Side-chain swaps in a minibinder for Armadillo repeat-containing protein 5

The starting design is a helical minibinder of 70 residues that lays its first, third and fourth helices against a helical portion of Armadillo repeat-containing protein 5 from Archelosauria.

Target sequence: MAAAAGGSCPAESLGYCLAQLRGGAEPALGRALLALRTRHIKQPGGIERFRARGGLGPLLGLLAGALRPRRTLDLALSILGNCCTEGGSRAQVRELGGIPSLGE

Starting design: MSEDERLTKKALKIFKTLAENSEDPEAKRKLEETYRELKEKGDPKVALRLFADKEIQKHIIKVIERMNSQ

Modelled complex:
């Protein structure tokens, strides 16, 4: 499918994921959170772009909901946790897993 | 580790970090209180109450924005 040919898959774009965070339902919401955690947040500057696009408000609103699947809550907490550590890690924006020993 | 235990540990780290970086004494107090209660009870529902507090949500956003603007 053409969606695989260069990362131009709208269903996994940052914009799509943010829309799902603001008003999506399962299973699309869970997929969007997975894409946020595994692709967008891990990219250099990813946390900054997520925050600048207004992602924190909807993320916190999602965490306030008690009826979410545990996997969805786990993904949301992981994303929030990454947002809380970005300012403390000088290598995180350059590394895939926050591997400081490789941060040359 | 159970899924509830994993969620609780993630929440504990988040609340500790936010409290340490809070400048507003009232918000800091609420975050520290929630951290202690969550650690004592090990129940993720403790965190839900704080996330639902709109004033705390605004504070959390401000703290994260400050942490990432440096």
């Amino acid at each position: 499918m053409a969606a695989a040919a260069g990362g131009s898959c709208p269903a996994e774009s940052l914009g799509y994921c943010l829309a799902q965070l603001r008003g999506g339902a399962e299973p699309a919401l869970g997929r969007a959170l997975l894409a946020l955690r595994t692709r967008h947040i891990k990219q250099p500057g990813g946390i900054e772009r997520f925050r600048a696009r207004g992602g924190l408000g909807p993320l916190l609103g999602l965490l306030a909901g008690a009826l979410r699947p545990r996997r969805t809550l786990d993904l949301a907490l992981s994303i929030l946790g990454n947002c809380c550590t970005e300012g403390g890690s000088r290598a995180q924006v350059r590394e895939l897993g926050g591997i400081p020993s490789l941060g040359e | 580790m159970s899924e509830d235990e994993r969620l609780t540990k993630k929440a504990l780290k988040i609340f500790k970090t936010l409290a340490e970086n809070s400048e507003d004494p009232e918000a800091k107090r609420k975050l520290e209180e929630t951290y202690r209660e969550l650690k004592e009870k090990g129940d993720p529902k403790v965190a839900l109450r704080l996330f639902a507090d709109k004033e705390i949500q605004k504070h959390i956003i401000k703290v994260i924005e400050r942490m990432n603007s440096q």

On binder helix 1, Asp4, Arg6 and Lys10 pair with the target's charged Arg70 and Asp74, while Leu7 and Ile14 cover target Leu77. Helix 3 sets Phe51 among the target's Leu60, Leu63, Ala64, Leu77 and Leu80. Helix 4 runs past target Leu60 and Leu56 toward Cys83 and Cys84. All structures and effects described here are computed predictions, not measurements.

The first variant swaps lysine 10 to phenylalanine and glutamate 65 to lysine. Predicted affinity falls sharply. Binder Lys10 had formed a salt bridge with target Asp74 and a hydrogen bond with target Ser78, neither of which a phenyl ring can supply. The other swap puts a positive charge where the binder met target Arg51. Either could hurt, but the variant cannot be placed reliably on the target, so its contacts are unknown.

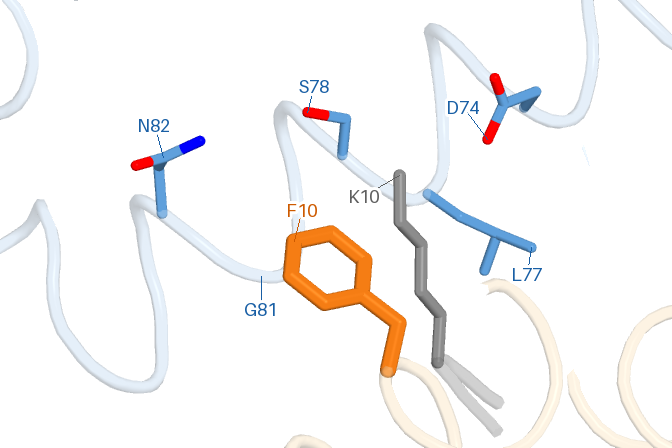
Lysine 10 (gray) to phenylalanine (orange), with target residues including Asp74, Leu77 and Ser78 in blue. Each close-up shows one of several predicted models, with close polar atoms joined by dashes; only those that persist from model to model count as bonds in the text.

Swapping lysine 10 to asparagine and methionine 67 to tyrosine also scores far below the start. Asparagine is neutral and probably too short to replace the lysine's bonds, while tyrosine brings a rigid ring to the helix 4 position beside target Cys84. The binding arrangement is again uncertain, and the two effects cannot be separated.

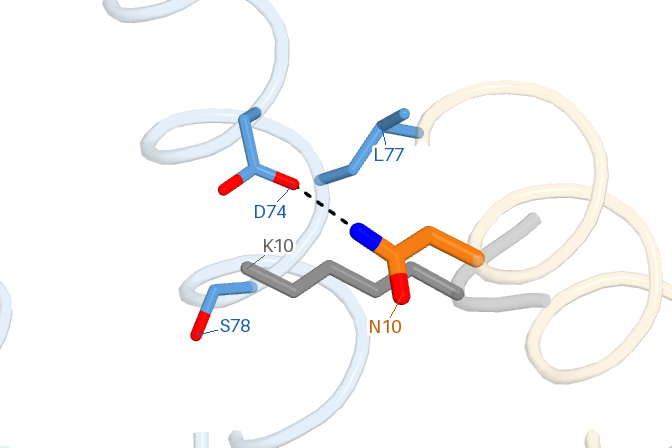
Lysine 10 to asparagine, with target Asp74, Leu77 and Ser78.

With lysine 10 to glutamate alone, predicted affinity is lower than at the start. No dependable placement emerges, but an acid facing target Asp74 would plausibly turn attraction into repulsion. This single swap shows that the lysine matters in its own right, and the starting design remains the running best.

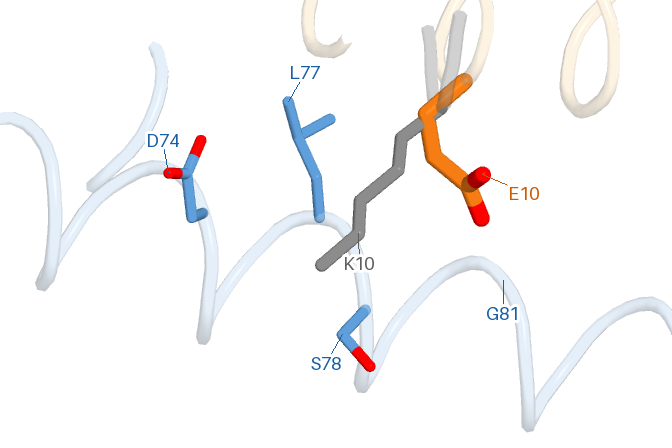
Lysine 10 to glutamate, with target Asp74, Leu77, Ser78 and Gly81.

Changing asparagine 68 to histidine, near the end of helix 4, makes predicted affinity rise greatly. The histidine keeps the asparagine's hydrogen bond to the backbone of target Cys83 and also rests against target Arg51 and Glu86, although binder Glu65 loses its contact with that arginine. The ring appears to cover more surface without giving up the polar anchor. This variant becomes the running best.

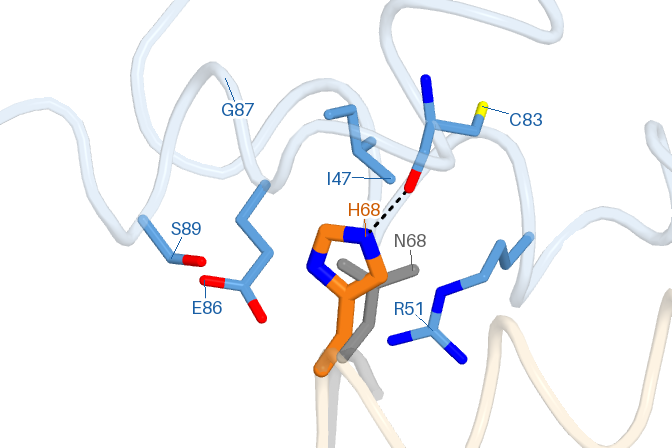
Asparagine 68 to histidine, with target residues including Ile47, Arg51, Cys83 and Glu86.

The next variant, proline 44 to isoleucine in helix 3, scores above the running best. Neither residue holds a lasting contact with the target, so the effect seems indirect. Further along the helix, Leu48 now reaches target Leu73 and Ala52 reaches target Ala64, while binder Phe51 lets go of target Leu60. Removing proline's backbone constraint may let the helix settle differently. Ile44 is carried forward with His68.

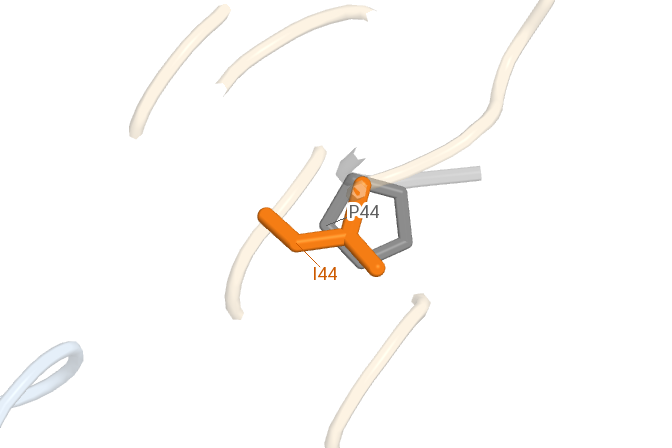
Proline 44 to isoleucine, with no target residue near enough to draw.

When phenylalanine 51 to proline is combined with glutamine 70 to aspartate, predicted affinity falls steeply. The phenyl ring had lain against target Leu63, Leu77 and Leu80, whereas proline meets only target Ala64 and may also distort helix 3. Binder residue 70, at the chain's end, has no settled contact in either form. Loss of the ring is therefore the likelier cause, though it is not tested alone.

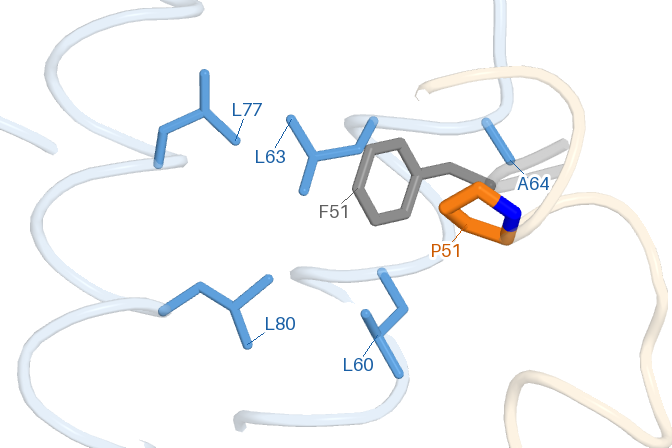
Phenylalanine 51 to proline, with target Leu60, Leu63, Ala64, Leu77 and Leu80.

Arginine 6 to lysine together with alanine 52 to methionine leaves predicted affinity about the same. The binder adopts a different pose, in which residue 6 loses its salt bridge to target Asp74 and residue 52 trades target Ala64 for Gly81 and Cys84. Similar outcomes can thus conceal different arrangements. Neither swap is kept.

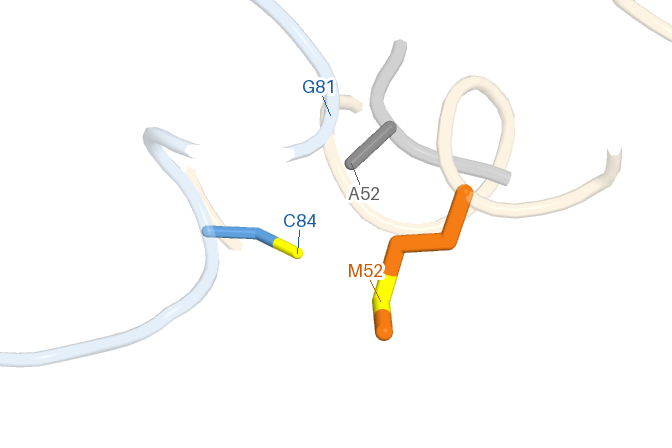
Alanine 52 to methionine, with the old binder laid onto the new pose beside target Gly81 and Cys84.

Isoleucine 60 to methionine, in helix 4, scores level with the running best. The isoleucine sits against target Leu60, while the more flexible methionine only grazes target Leu60 and Leu80. Either hydrophobic side chain seems acceptable here, and isoleucine stays.

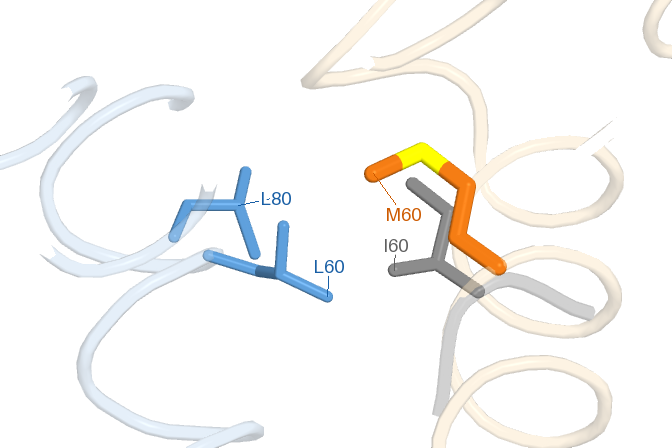
Isoleucine 60 to methionine, with target Leu60 and Leu80.

Swapping glutamate 3 to aspartate and aspartate 4 to glutamate makes little difference to predicted affinity. Both helix 1 positions lose their contacts with target Arg70, including the salt bridge, and the pose shifts, rearranging contacts along helices 3 and 4. The pairing with this arginine may contribute little, as is common for exposed charges. The running best is unchanged.

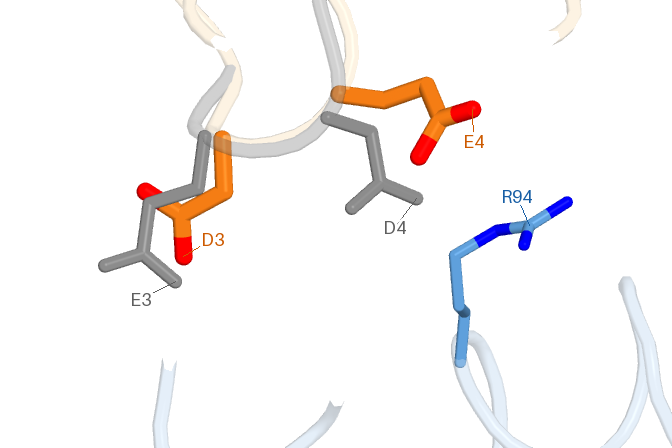
Glutamate 3 to aspartate and aspartate 4 to glutamate, with the old binder laid onto the new pose and target Arg94 drawn.

For isoleucine 14 to threonine with glutamine 57 to methionine, predicted affinity is much lower. Binder Ile14 had spanned target Leu77, Leu80 and Gly81, but the smaller, polar threonine retains only Leu80. Binder Phe51 also moves off target Leu77, toward Leu60 and Ala64. Since binder residue 57 touches target Leu60 before and after, poorer coverage of target Leu77 is a reasonable explanation, though either swap may contribute.

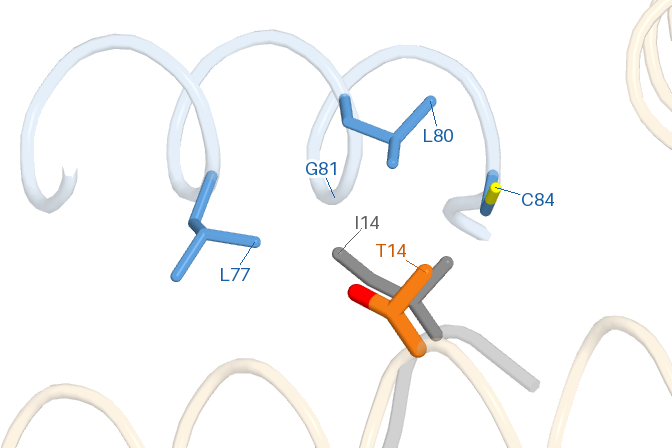
Isoleucine 14 to threonine, with target Leu77, Leu80, Gly81 and Cys84.

With threonine 17 to isoleucine and leucine 48 to asparagine, predicted affinity rises. On helix 1, residue 17 still meets target Cys84, now with a wholly nonpolar side chain. On helix 3, residue 48 leaves target Leu73 to form a hydrogen bond with the backbone of target Leu63 and lie against Ala66. Binder Phe51 adds target Leu60 and Ala64, as binder Ala52 loses the latter. The gain could come from either swap or both, and the pair joins the running best.

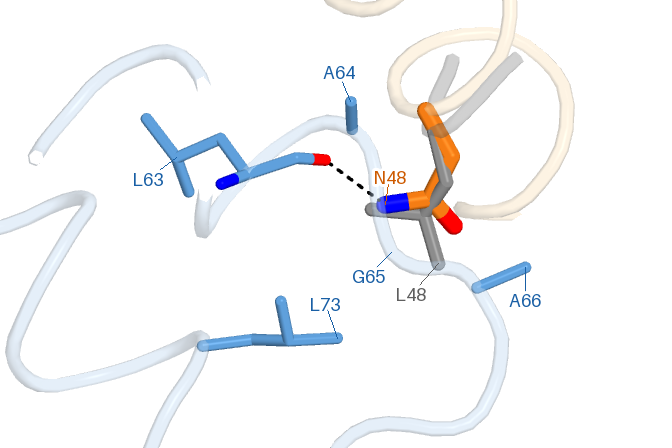
Leucine 48 to asparagine, with target residues including Leu63, Ala66 and Leu73.

Lysine 58 to alanine leaves predicted affinity essentially unchanged. This helix 4 position makes no persistent contact with either side chain, which probably explains its tolerance. The swap is not retained.

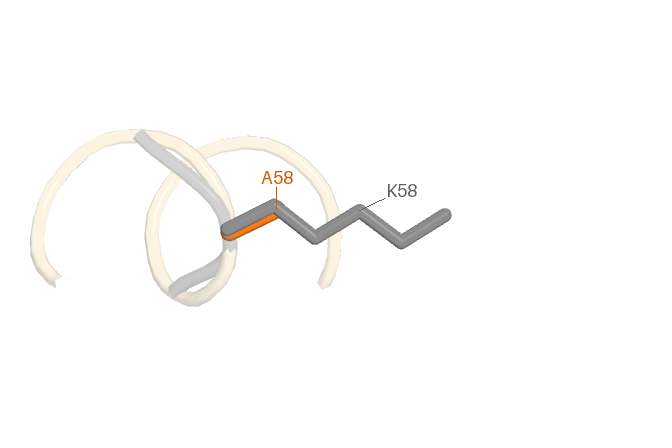
Lysine 58 to alanine, with no target residue within drawing range.

Pairing lysine 58 to alanine with glutamate 65 to aspartate also scores about even with the running best. Binder residue 58 stays clear of the target. In the running best, Glu65 forms a salt bridge with target Arg51, and the shorter aspartate preserves it, so either acid appears to serve. Neither swap is adopted.

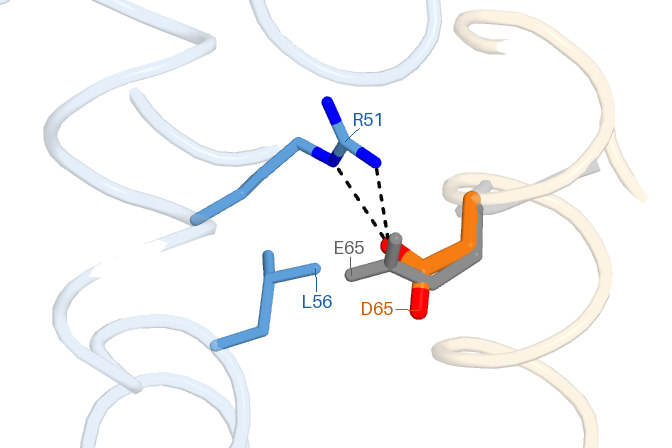
Glutamate 65 to aspartate, with target Arg51 and Leu56.

After glutamate 3 to tyrosine and serine 69 to glutamate, predicted affinity holds steady. The tyrosine extends the contact with target Arg70 to Arg71 and Asp74, while binder residue 69 remains off the interface. Extra contact on this charged patch seems to bring little, and the running best stands.

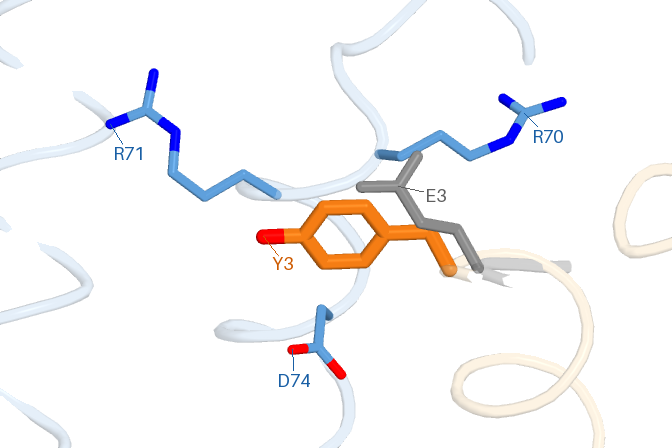
Glutamate 3 to tyrosine, with target Arg70, Arg71 and Asp74.

A variant with phenylalanine 51 to valine and glutamate 65 to serine scores far below the running best. Valine reaches target Leu60 and Ala64 but misses Leu63, Leu77 and Leu80, and binder Asn48 loses its hold on target Leu63 and Ala66. Serine replaces the salt bridge to target Arg51 with a hydrogen bond. An underfilled hydrophobic patch is a likely cause, with the lost charge perhaps adding to it.

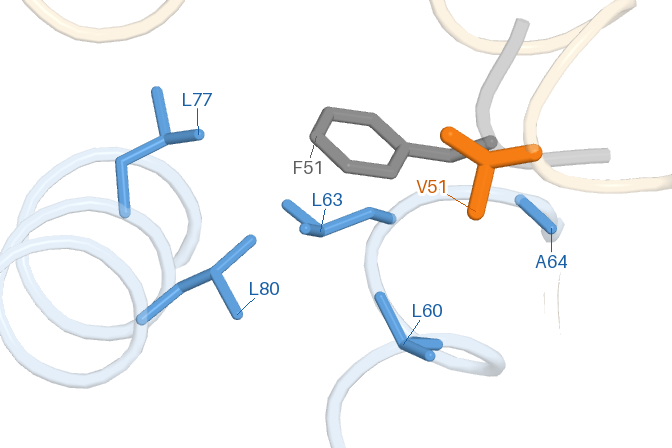
Phenylalanine 51 to valine, with target Leu60, Leu63, Ala64, Leu77 and Leu80.

On swapping isoleucine 44 to valine and glutamine 70 to glutamate, predicted affinity falls. Both positions merely brush the target: residue 44 moves from target Arg70 to Leu77, and the binder's last residue from target Arg90 to Gln92. These faint contacts explain little. However, binder Asn48 loses target Leu63 and Ala66, and binder Phe51 loses target Leu77, which suggests that helix 3 is less well seated.

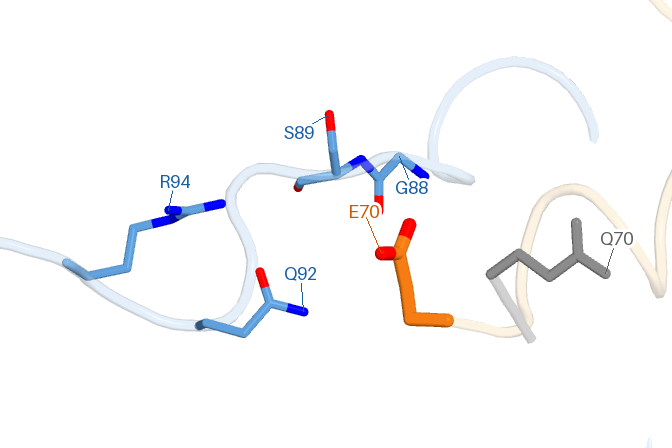
Glutamine 70 to glutamate, with target Gly88, Ser89, Gln92 and Arg94.

Lysine 10 to glutamate with phenylalanine 51 to methionine gives a far lower predicted affinity. The glutamate still touches target Leu77 but lacks the lysine's bonds to Asp74 and Ser78. Methionine keeps target Leu60, Leu63 and Ala64 without reaching Leu77 or Leu80. Binder Asn48 and Ile64 also lose contacts, and new ones from His68 to target Glu86 and Arg90 do not appear to compensate. Glutamate at position 10 was unfavorable alone, and losing the ring probably adds to the cost.

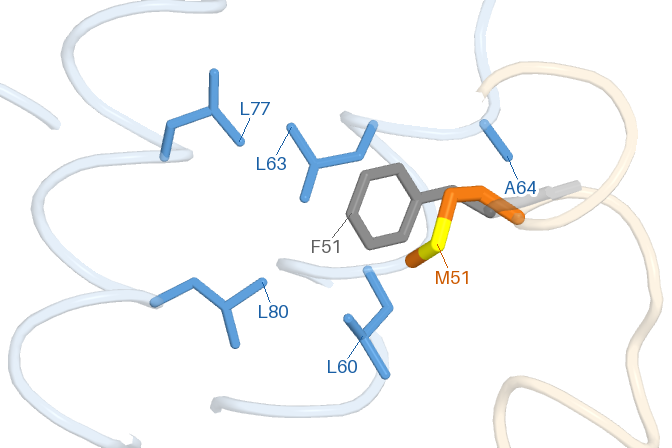
Phenylalanine 51 to methionine, with target Leu60, Leu63, Ala64, Leu77 and Leu80.

The best design overall carries threonine 17 to isoleucine, proline 44 to isoleucine, leucine 48 to asparagine and asparagine 68 to histidine. Its predicted affinity is far higher than that of the start, and its interface is modelled with confidence.

Final design: MSEDERLTKKALKIFKILAENSEDPEAKRKLEETYRELKEKGDIKVANRLFADKEIQKHIIKVIERMHSQ

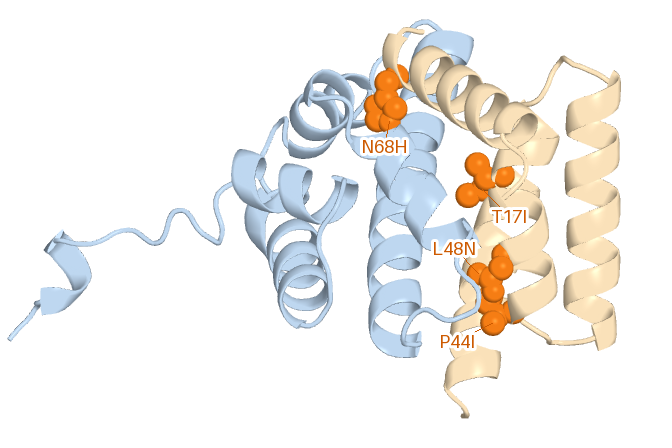
The whole final complex, with the target pale blue, the binder pale orange and the side chains that differ from the start as orange spheres.

Against this target, the predictions favor a well-filled hydrophobic center flanked by polar anchors. The binder's aromatic Phe51 and branched, nonpolar Ile14 cover the patch around target Leu77 and Leu80. On one side, a positive Lys10 engages target Asp74 and Ser78. On the other, His68, the clearest single gain, combines ring contact with a hydrogen bond to the backbone of target Cys83. The predictions also prefer isoleucine to proline at binder position 44, and favor Ile17 and Asn48 as a pair.

Binder positions 3, 4, 6, 52, 58, 60 and 69 tolerate the swaps tried, sometimes with a changed pose, and position 65 accepts either acid. The changes to avoid, judging by predicted affinity, are an acidic or neutral residue at position 10, a small polar one at 14 and loss of the aromatic ring at 51. Of these, only the acid at 10 is tested alone, and the rest are inferred from paired swaps.